Antibody Fv variants against a DUF2158 domain-containing protein

The target was a DUF2158 domain-containing protein: MTQASPKAQSAQIVGKVEYREGDGANLVIRPGAVKVQTGLNDVTLSWEDEGTRGSTAIPLNDFKRFVAEGKIKLAA

The starting Fv, numbered sequentially along each chain, was: VH: QVQLVQSGAEVKKPGSSVKVSCKASGGNFRTRDLNWVRQAPGQGLEWMGDIFPFDDDTNYAQKFQGRVTITADKSTSTAYMELSSLRSEDTAVYYCARIADRRVSYNGEGGVWGQGTTVTVSS VL: QSVLTQPPSASGTPGQRVTISCSGSSSNIGAGSVNWYQQLPGTAPKLLIYDNNKRPSGVPDRFSGSKSGTSASLAISGLQSEDEADYYCAAWDRSIKEIVFGGGIKLTVL

A model of the two together, with the target as the first chain:
Amino acid sequence: MTQASPKAQSAQIVGKVEYREGDGANLVIRPGAVKVQTGLNDVTLSWEDEGTRGSTAIPLNDFKRFVAEGKIKLAA
Amino acid sequence: QVQLVQSGAEVKKPGSSVKVSCKASGGNFRTRDLNWVRQAPGQGLEWMGDIFPFDDDTNYAQKFQGRVTITADKSTSTAYMELSSLRSEDTAVYYCARIADRRVSYNGEGGVWGQGTTVTVSS
Amino acid sequence: QSVLTQPPSASGTPGQRVTISCSGSSSNIGAGSVNWYQQLPGTAPKLLIYDNNKRPSGVPDRFSGSKSGTSASLAISGLQSEDEADYYCAAWDRSIKEIVFGGGIKLTVL
């Protein structure tokens, strides 16, 4: 059963936004446009550039911190 | 680190179909594109299409539109490429690949290719 | 025919600098980023350069990429025998919405 996501919001990555994926080193989301889908305890960020798509989820508190620090700018 | 392991070689008759599997290990199957690229003997690389397993969105090269189907099974971290109505010119090595995501900096993710699956189409 | 154009072959001697070209159009190289792949005989391609001029971890700095207008170049300095391989450029083409490759160039080290 495909679950439709809530309405996605647009945002811009303008600062260094790090996240972990697995046991490896921290990764960085590229600067630029993302779609934001807020869940209960996490936020899904997704992007598409030149036919390449990507997605990641970060903890809600981390997302809020990045917004407060000005590293993520929500669309008006 | 991500690894892509493909199913074994196949010999097929003209007019039949082939379905090649590509199992990803090391995480992030759902969150990144997976591409299929083929290479006929002595020839160059040819992009066939891709899938984004997050939402199962697919793109197909115009040359293969109507003959190729790409699917993903998130529960097994496995993608599939099925090519129908096979002809002798479909004889090639078929690769699944993570083409580099130039917008995300991460170790070991970009540029990963499976080992290739040889498909031979002959009578 | 490949959408991106590469000469079919090139050669050099050990220690030499060799430049490998790739010609595209405004809908692909002119509009976006170029990747380069190295393919050793009997193996899968390996990413060598991404986003025009960036090297993945493990690729020596004697490999460099550049882009100007609708053309891209891969330069290999300090040429070594193990550099003998096929080299492919690749780009997204926004007009046909496909990843397009060059025809490949066979580099021979003499």
């Amino acid at each position: 059963m495909t679950q439709a996501s809530p309405k996605a919001q647009s945002a811009q990555i303008v600062g260094k936004v790090e996240y972990r994926e697995g046991d490896g080193a921290n990764l960085v989301i590229r600067p630029g446009a993302v779609k934001v889908q807020t869940g209960l305890n996490d936020v899904t960020l997704s992007w598409e550039d030149e036919g390449t798509r990507g997605s990641t989820a970060i903890p809600l508190n981390d997302f809020k911190r990045f917004v407060a620090e000005g590293k993520i700018k929500l669309a008006a | 680190q991500v690894q892509l392991v493909q199913s074994g070689a196949e010999v097929k008759k003209p007019g039949s179909s082939v379905k090649v599997s590509c199992k990803a290990s090391g995480g992030n199957f759902r969150t990144r594109d997976l591409n299929w690229v083929r290479q006929a003997p002595g020839q160059g690389l040819e992009w066939m299409g891709d899938i984004f397993p997050f939402d199962d969105d697919t793109n197909y090269a115009q040359k293969f539109q109507g003959r190729v189907t790409i699917t993903a099974d998130k529960s097994t971290s496995t993608a599939y490429m099925e090519l129908s109505s096979l002809r002798s010119e479909d004889t090639a090595v078929y690769y699944c690949a993570r083409i580099a995501d130039r917008r995300v900096s991460y170790n070991g993710e970009g540029g990963v290719w499976g080992q290739g699956t040889t498909v031979t189409v002959s009578s | 025919q490949s959408v991106l154009t590469q000469p079919p072959s090139a050669s050099g001697t050990p220690g030499q600098r060799v430049t490998i070209s790739c010609s595209g159009s405004s809908s692909n190289i002119g509009a976006g980023s170029v990747n380069w792949y190295q393919q050793l005989p009997g193996t899968a391609p390996k990413l060598l350069i991404y986003d025009n001029n960036k090297r993945p971890s493990g690729v020596p700095d004697r490999f460099s990429g550049s882009k100007s207008g609708t053309s891209a170049s891969l330069a290999i300095s300090g040429l070594q025998s193990e550099d003998e391989a096929d080299y492919y450029c690749a780009a997204w083409d926004r007009s046909i919405k496909e990843i397009v490759f060059g025809g490949g160039i066979k580099l021979t080290v003499l």

All structures and outcomes here were computed predictions, and none was checked by experiment.

Light-chain G32P was predicted to be damaging relative to the starting design, the initial parent. The CDR-L1 glycine had only grazed target E50, and with proline the complex could not be modelled reliably. The loop may need glycine's small size or backbone freedom.

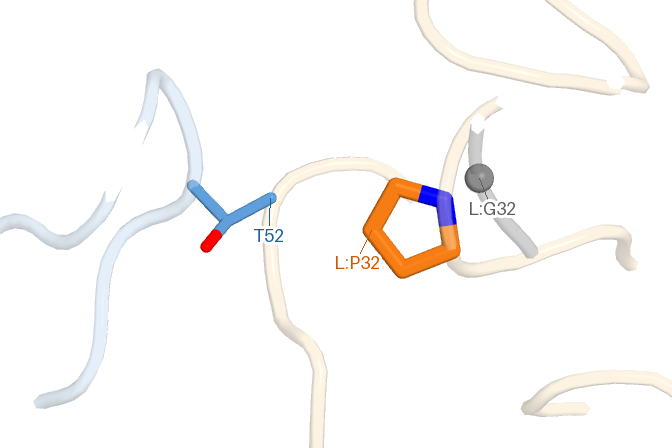
Light-chain G32P near target T52, with the parent overlaid on the new pose, the old residue gray, the new one orange and the target blue. Throughout, dashed lines are the polar contacts of just the one model drawn; a bond that most other predictions lack is treated as absent in the text.

Heavy-chain D33W was predicted to be severely damaging. In CDR-H1, the aspartate had rested against target T52 and R53, forming a salt bridge with R53 and a hydrogen bond to its backbone. Tryptophan gave no trustworthy pose, probably because its large ring did not fit this close, polar site.

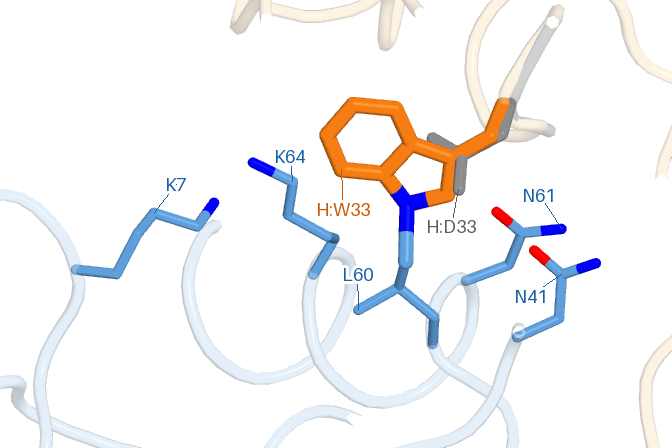
Heavy-chain D33W with target K7, N41, L60, N61 and K64, the parent overlaid on the new pose.

Heavy-chain V104L was predicted to be advantageous, and this design became the parent. The CDR-H3 leucine kept valine's contact with target W47 and added a hydrogen bond from its backbone to target R30. Light-chain Y50 and K54 also reached R30, while heavy-chain F54 lost contact with target T44. The longer aliphatic side chain may have seated the loop better against the tryptophan ring.

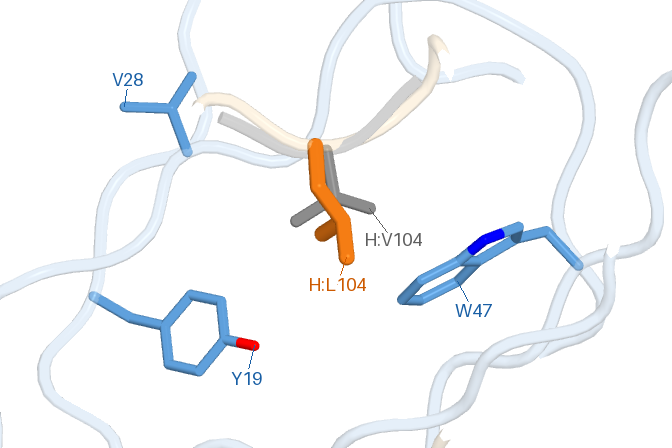
Heavy-chain V104L with target Y19, V28 and W47.

On this new parent, heavy-chain F52E was predicted to be damaging. The CDR-H2 phenylalanine had covered target R53 and G54, whereas glutamate touched only R53. Heavy-chain T31 gained a hydrogen bond to target E21, but heavy-chain E109 came near that same acidic residue, and heavy-chain D33 lost contact with target T52. A flat ring seemed to suit this strand better than a negative charge.

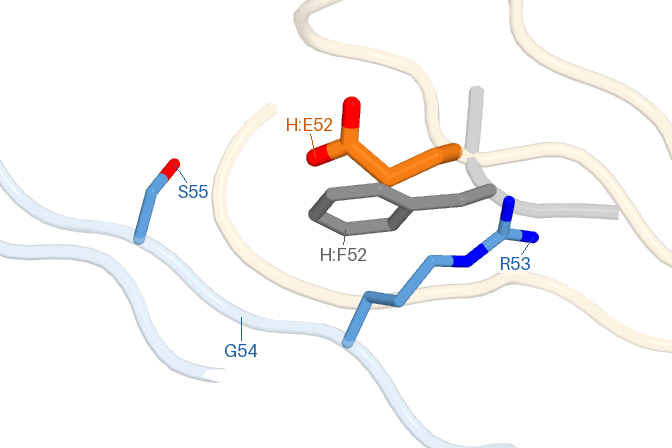
Heavy-chain F52E with target R53, G54 and S55.

The prediction for heavy-chain D33Y was severely damaging. The mutation removed the carboxylate that had paired with target R53, and no dependable pose emerged. As with tryptophan, aromatic bulk was the likely problem.

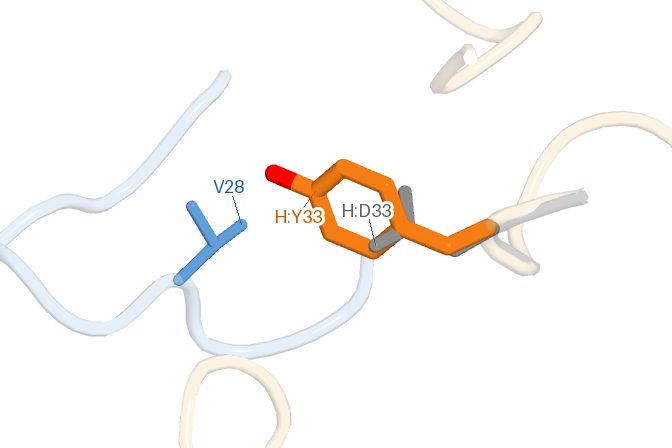
Heavy-chain D33Y with target V28, the parent overlaid on the new pose.

Light-chain G32Q was predicted to be strongly damaging. The Fv could no longer be placed with confidence. Glycine's marginal contact with target E50 did not explain so large an effect.

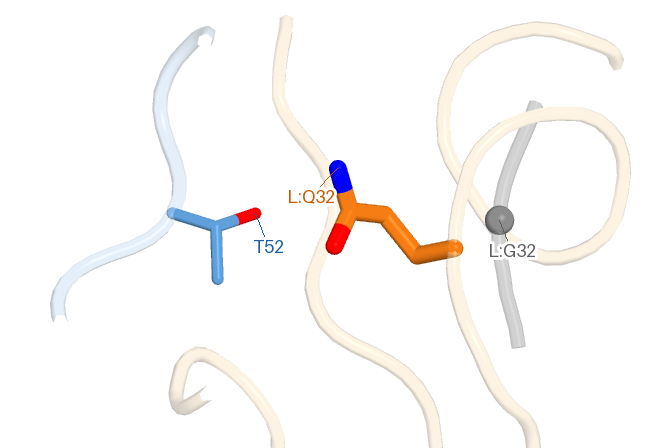
Light-chain G32Q with target T52, the parent overlaid on the new pose.

Light-chain Y50W, a framework mutation, was predicted to be advantageous and was carried forward. Tyrosine had hydrogen-bonded to target R30, whereas tryptophan made no consistent target contact, and light-chain K54 also left R30. Meanwhile, heavy-chain R102 gained packing against target E50, and heavy-chain Y106 against target L27. The benefit was perhaps indirect, with the larger ring supporting CDR-H3.

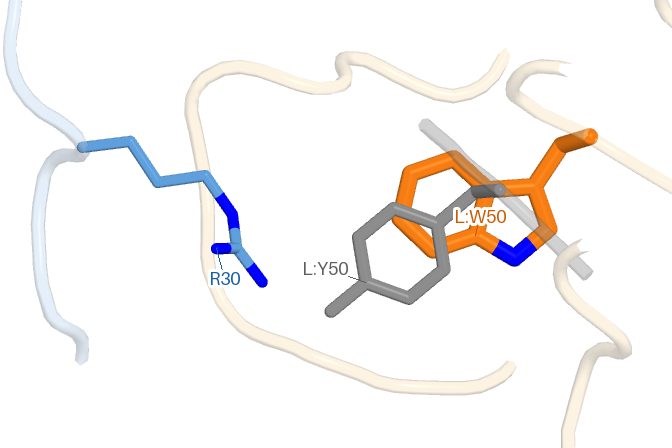
Light-chain Y50W with target R30.

Heavy-chain R102A was predicted to be tolerated, with essentially no change, so the parent was retained. Alanine kept this CDR-H3 position's backbone hydrogen bond to target R30 but gave up the packing and salt bridges with target D49 and E50. Neighbouring heavy-chain R103 rearranged, losing hydrogen bonds to the backbone of target R30 and G32 while gaining a salt bridge with D49, which may have compensated.

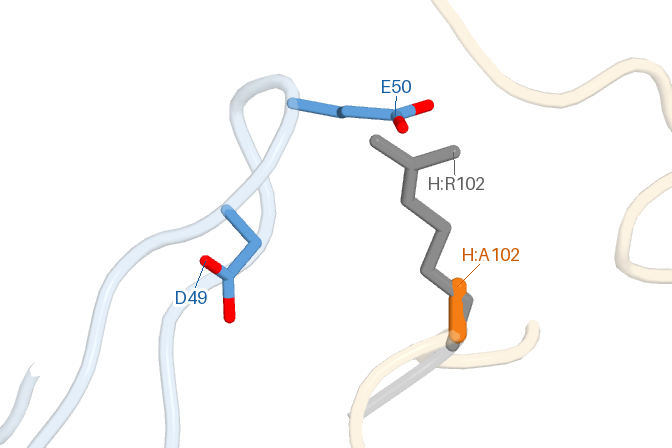
Heavy-chain R102A with target D49 and E50.

The design carrying light-chain G32R was predicted to be damaging. Arginine lay against target E50, which glycine had hardly reached, but formed no salt bridge. The added contact did not account for the outcome, though all three substitutions here were consistent with a loop shape that depends on glycine.

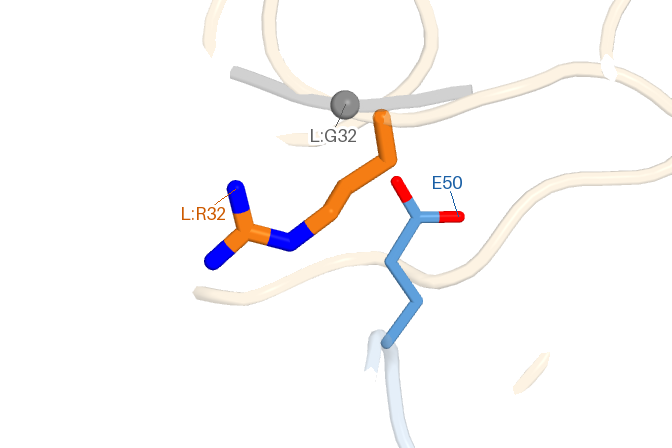
Light-chain G32R with target E50.

Heavy-chain Y106N was predicted to be advantageous and joined the parent. The CDR-H3 tyrosine had leaned on target L27, which asparagine only brushed, and adjacent heavy-chain S105 now packed against target V28. A smaller side chain may have let the loop settle closer to this target strand.

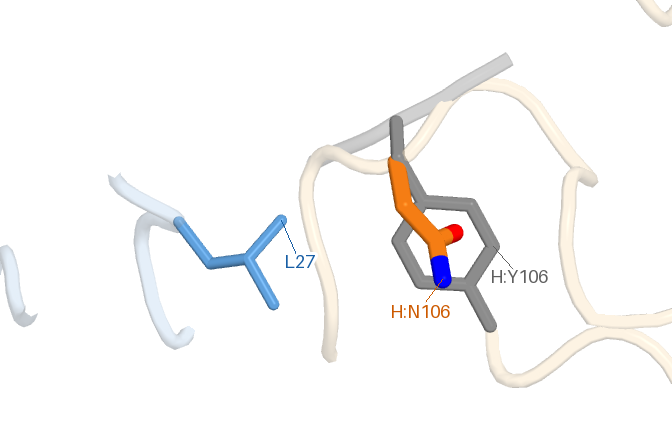
Heavy-chain Y106N with target L27.

Against that parent, heavy-chain R32S was predicted to be severely damaging. The CDR-H1 arginine had formed a salt bridge with target E21 and a hydrogen bond to the backbone of target S55, while serine merely skimmed target R53. Heavy-chain R103 and S105 also lost hydrogen bonds to the target backbone. Serine presumably lacked the reach and charge to link E21 and S55.

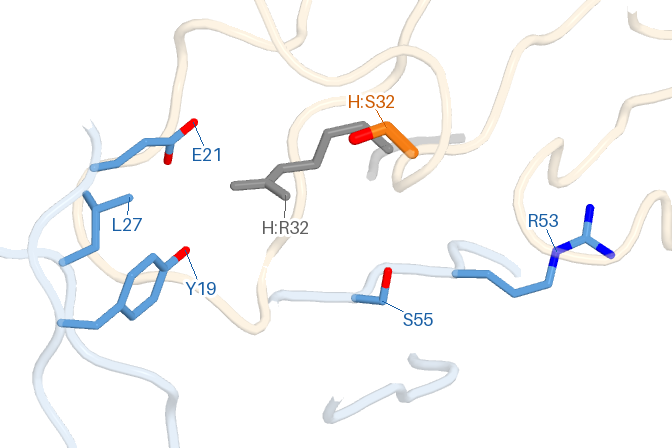
Heavy-chain R32S with target Y19, E21, L27, R53 and S55.

For heavy-chain L104W, the predicted effect was highly damaging. Leucine had nestled against target I29 and W47, and tryptophan kept W47 but traded I29 for target T56. Farther away, heavy-chain N28 and R32 lost their polar contacts with target E21, and heavy-chain R103 lost its hydrogen bond to the backbone of target G32. The site apparently had room for leucine, but could not take an indole ring without disturbing the rest of the interface.

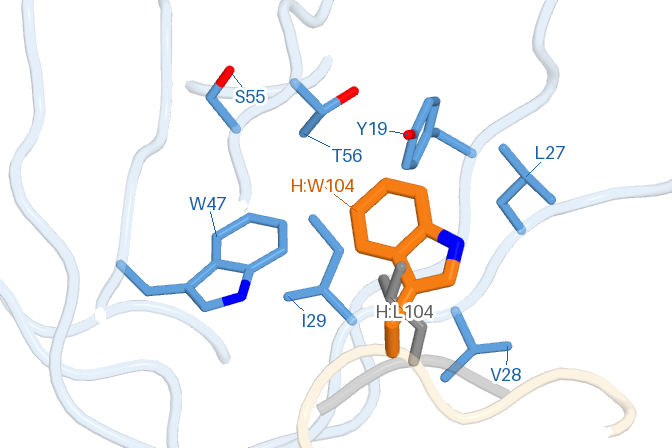
Heavy-chain L104W among target residues including I29, W47 and T56.

Heavy-chain F52Q was predicted to be damaging. Like glutamate, glutamine held target R53 but lost G54, and heavy-chain D33 again came away from target T52. Because glutamine is neutral, the missing ring was a likelier common cause than charge.

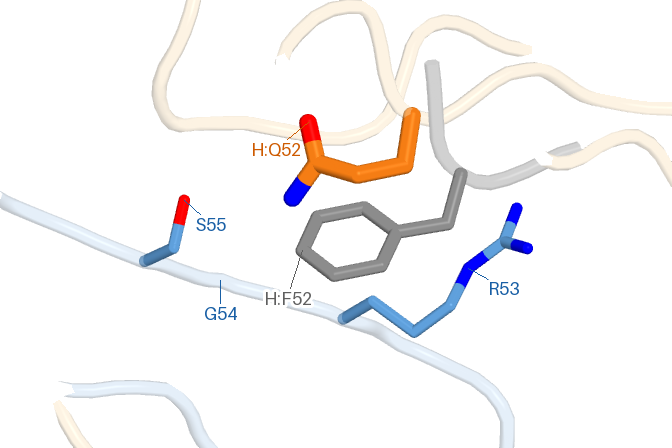
Heavy-chain F52Q with target R53, G54 and S55.

Heavy-chain F52Y came out as damaging in the prediction. Tyrosine preserved the packing against target R53 and G54 and added hydrogen bonds to the G54 backbone and to target S55, while heavy-chain F54 lost its contact with S55. Accommodating the hydroxyl may have cost more than those bonds returned.

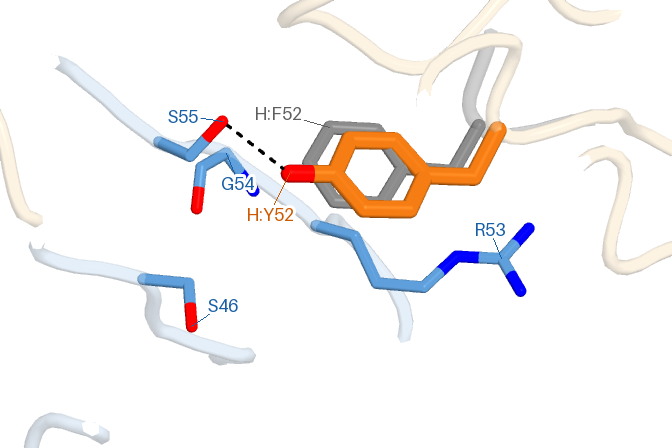
Heavy-chain F52Y with target S46, R53, G54 and S55.

Heavy-chain D101L was predicted to be severely damaging. The CDR-H3 aspartate had hydrogen-bonded to target W47 and rested on target T52, and the leucine design yielded no reliable complex. Leucine's side chain cannot accept a hydrogen bond, which suggested that this position needed a polar group.

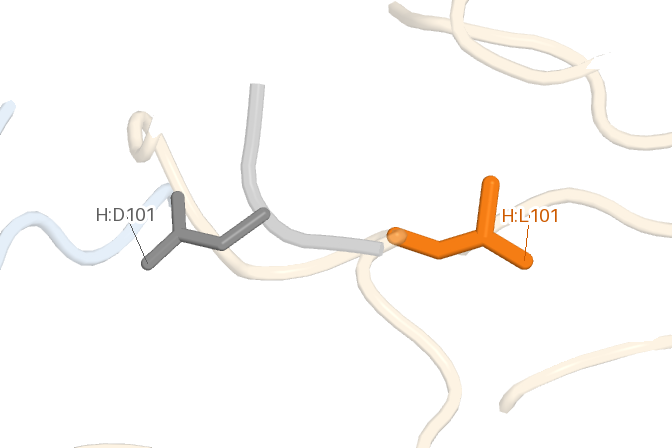
Heavy-chain D101L with the parent overlaid on the new pose and no target residue near enough to draw.

Heavy-chain D33Q was predicted to be tolerated, about level with the parent, and was not adopted. Glutamine kept the packing against target T52 and R53 and the bonds to the R53 backbone. It replaced the salt bridge with a hydrogen bond and added another to the backbone of target G51. Set beside the aromatic substitutions, this implied that modest size and hydrogen bonding mattered more here than charge.

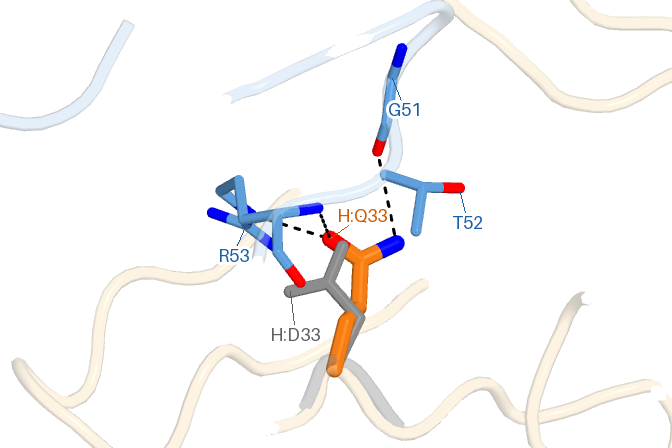
Heavy-chain D33Q with target G51, T52 and R53.

The best design overall combined heavy-chain V104L/Y106N with light-chain Y50W. Together these mutations were predicted to be strongly advantageous over the start, and the interface was modelled with confidence.

Its sequence was: VH: QVQLVQSGAEVKKPGSSVKVSCKASGGNFRTRDLNWVRQAPGQGLEWMGDIFPFDDDTNYAQKFQGRVTITADKSTSTAYMELSSLRSEDTAVYYCARIADRRLSNNGEGGVWGQGTTVTVSS VL: QSVLTQPPSASGTPGQRVTISCSGSSSNIGAGSVNWYQQLPGTAPKLLIWDNNKRPSGVPDRFSGSKSGTSASLAISGLQSEDEADYYCAAWDRSIKEIVFGGGIKLTVL

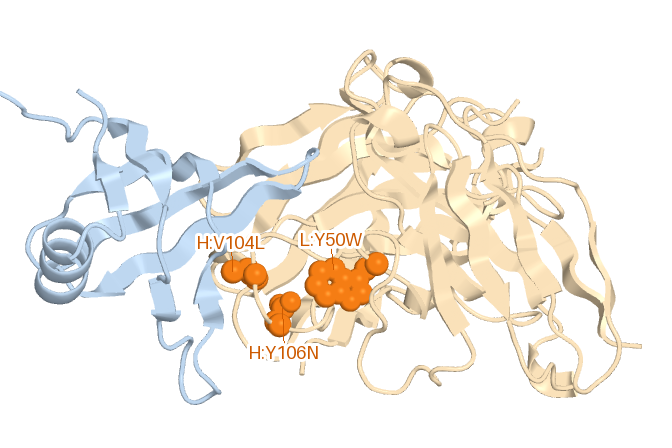
The whole final complex, with the target pale blue, the Fv pale orange and the side chains that differ from the start as orange spheres.

For this target, the predictions favored an interface carried mainly by the heavy chain, with backbone hydrogen bonds along two target segments. At the first, heavy-chain T31 and D33 paired with target S55 and R53, and heavy-chain D33, D50 and D57 surrounded R53 with negative charge. The preferred heavy-chain side chains were arginine at 32 to reach target E21, aspartate or glutamine at 33, and phenylalanine at 52 to cover target R53 and G54.

At the second segment, heavy-chain R103 and S105 paired with target R30 and V28. In this loop the predictions favored aspartate at 101 to hydrogen-bond to target W47, leucine at 104 against target I29 and W47, and asparagine over tyrosine at 106, while the salt bridges of heavy-chain R102 were dispensable. On the light chain they favored glycine at 32 and tryptophan at 50, although neither made much direct contact. They argued against replacing that glycine and, on the heavy chain, against large aromatics at 33 or 104, a short side chain at 32, polar replacements at 52 and a hydrophobic one at 101.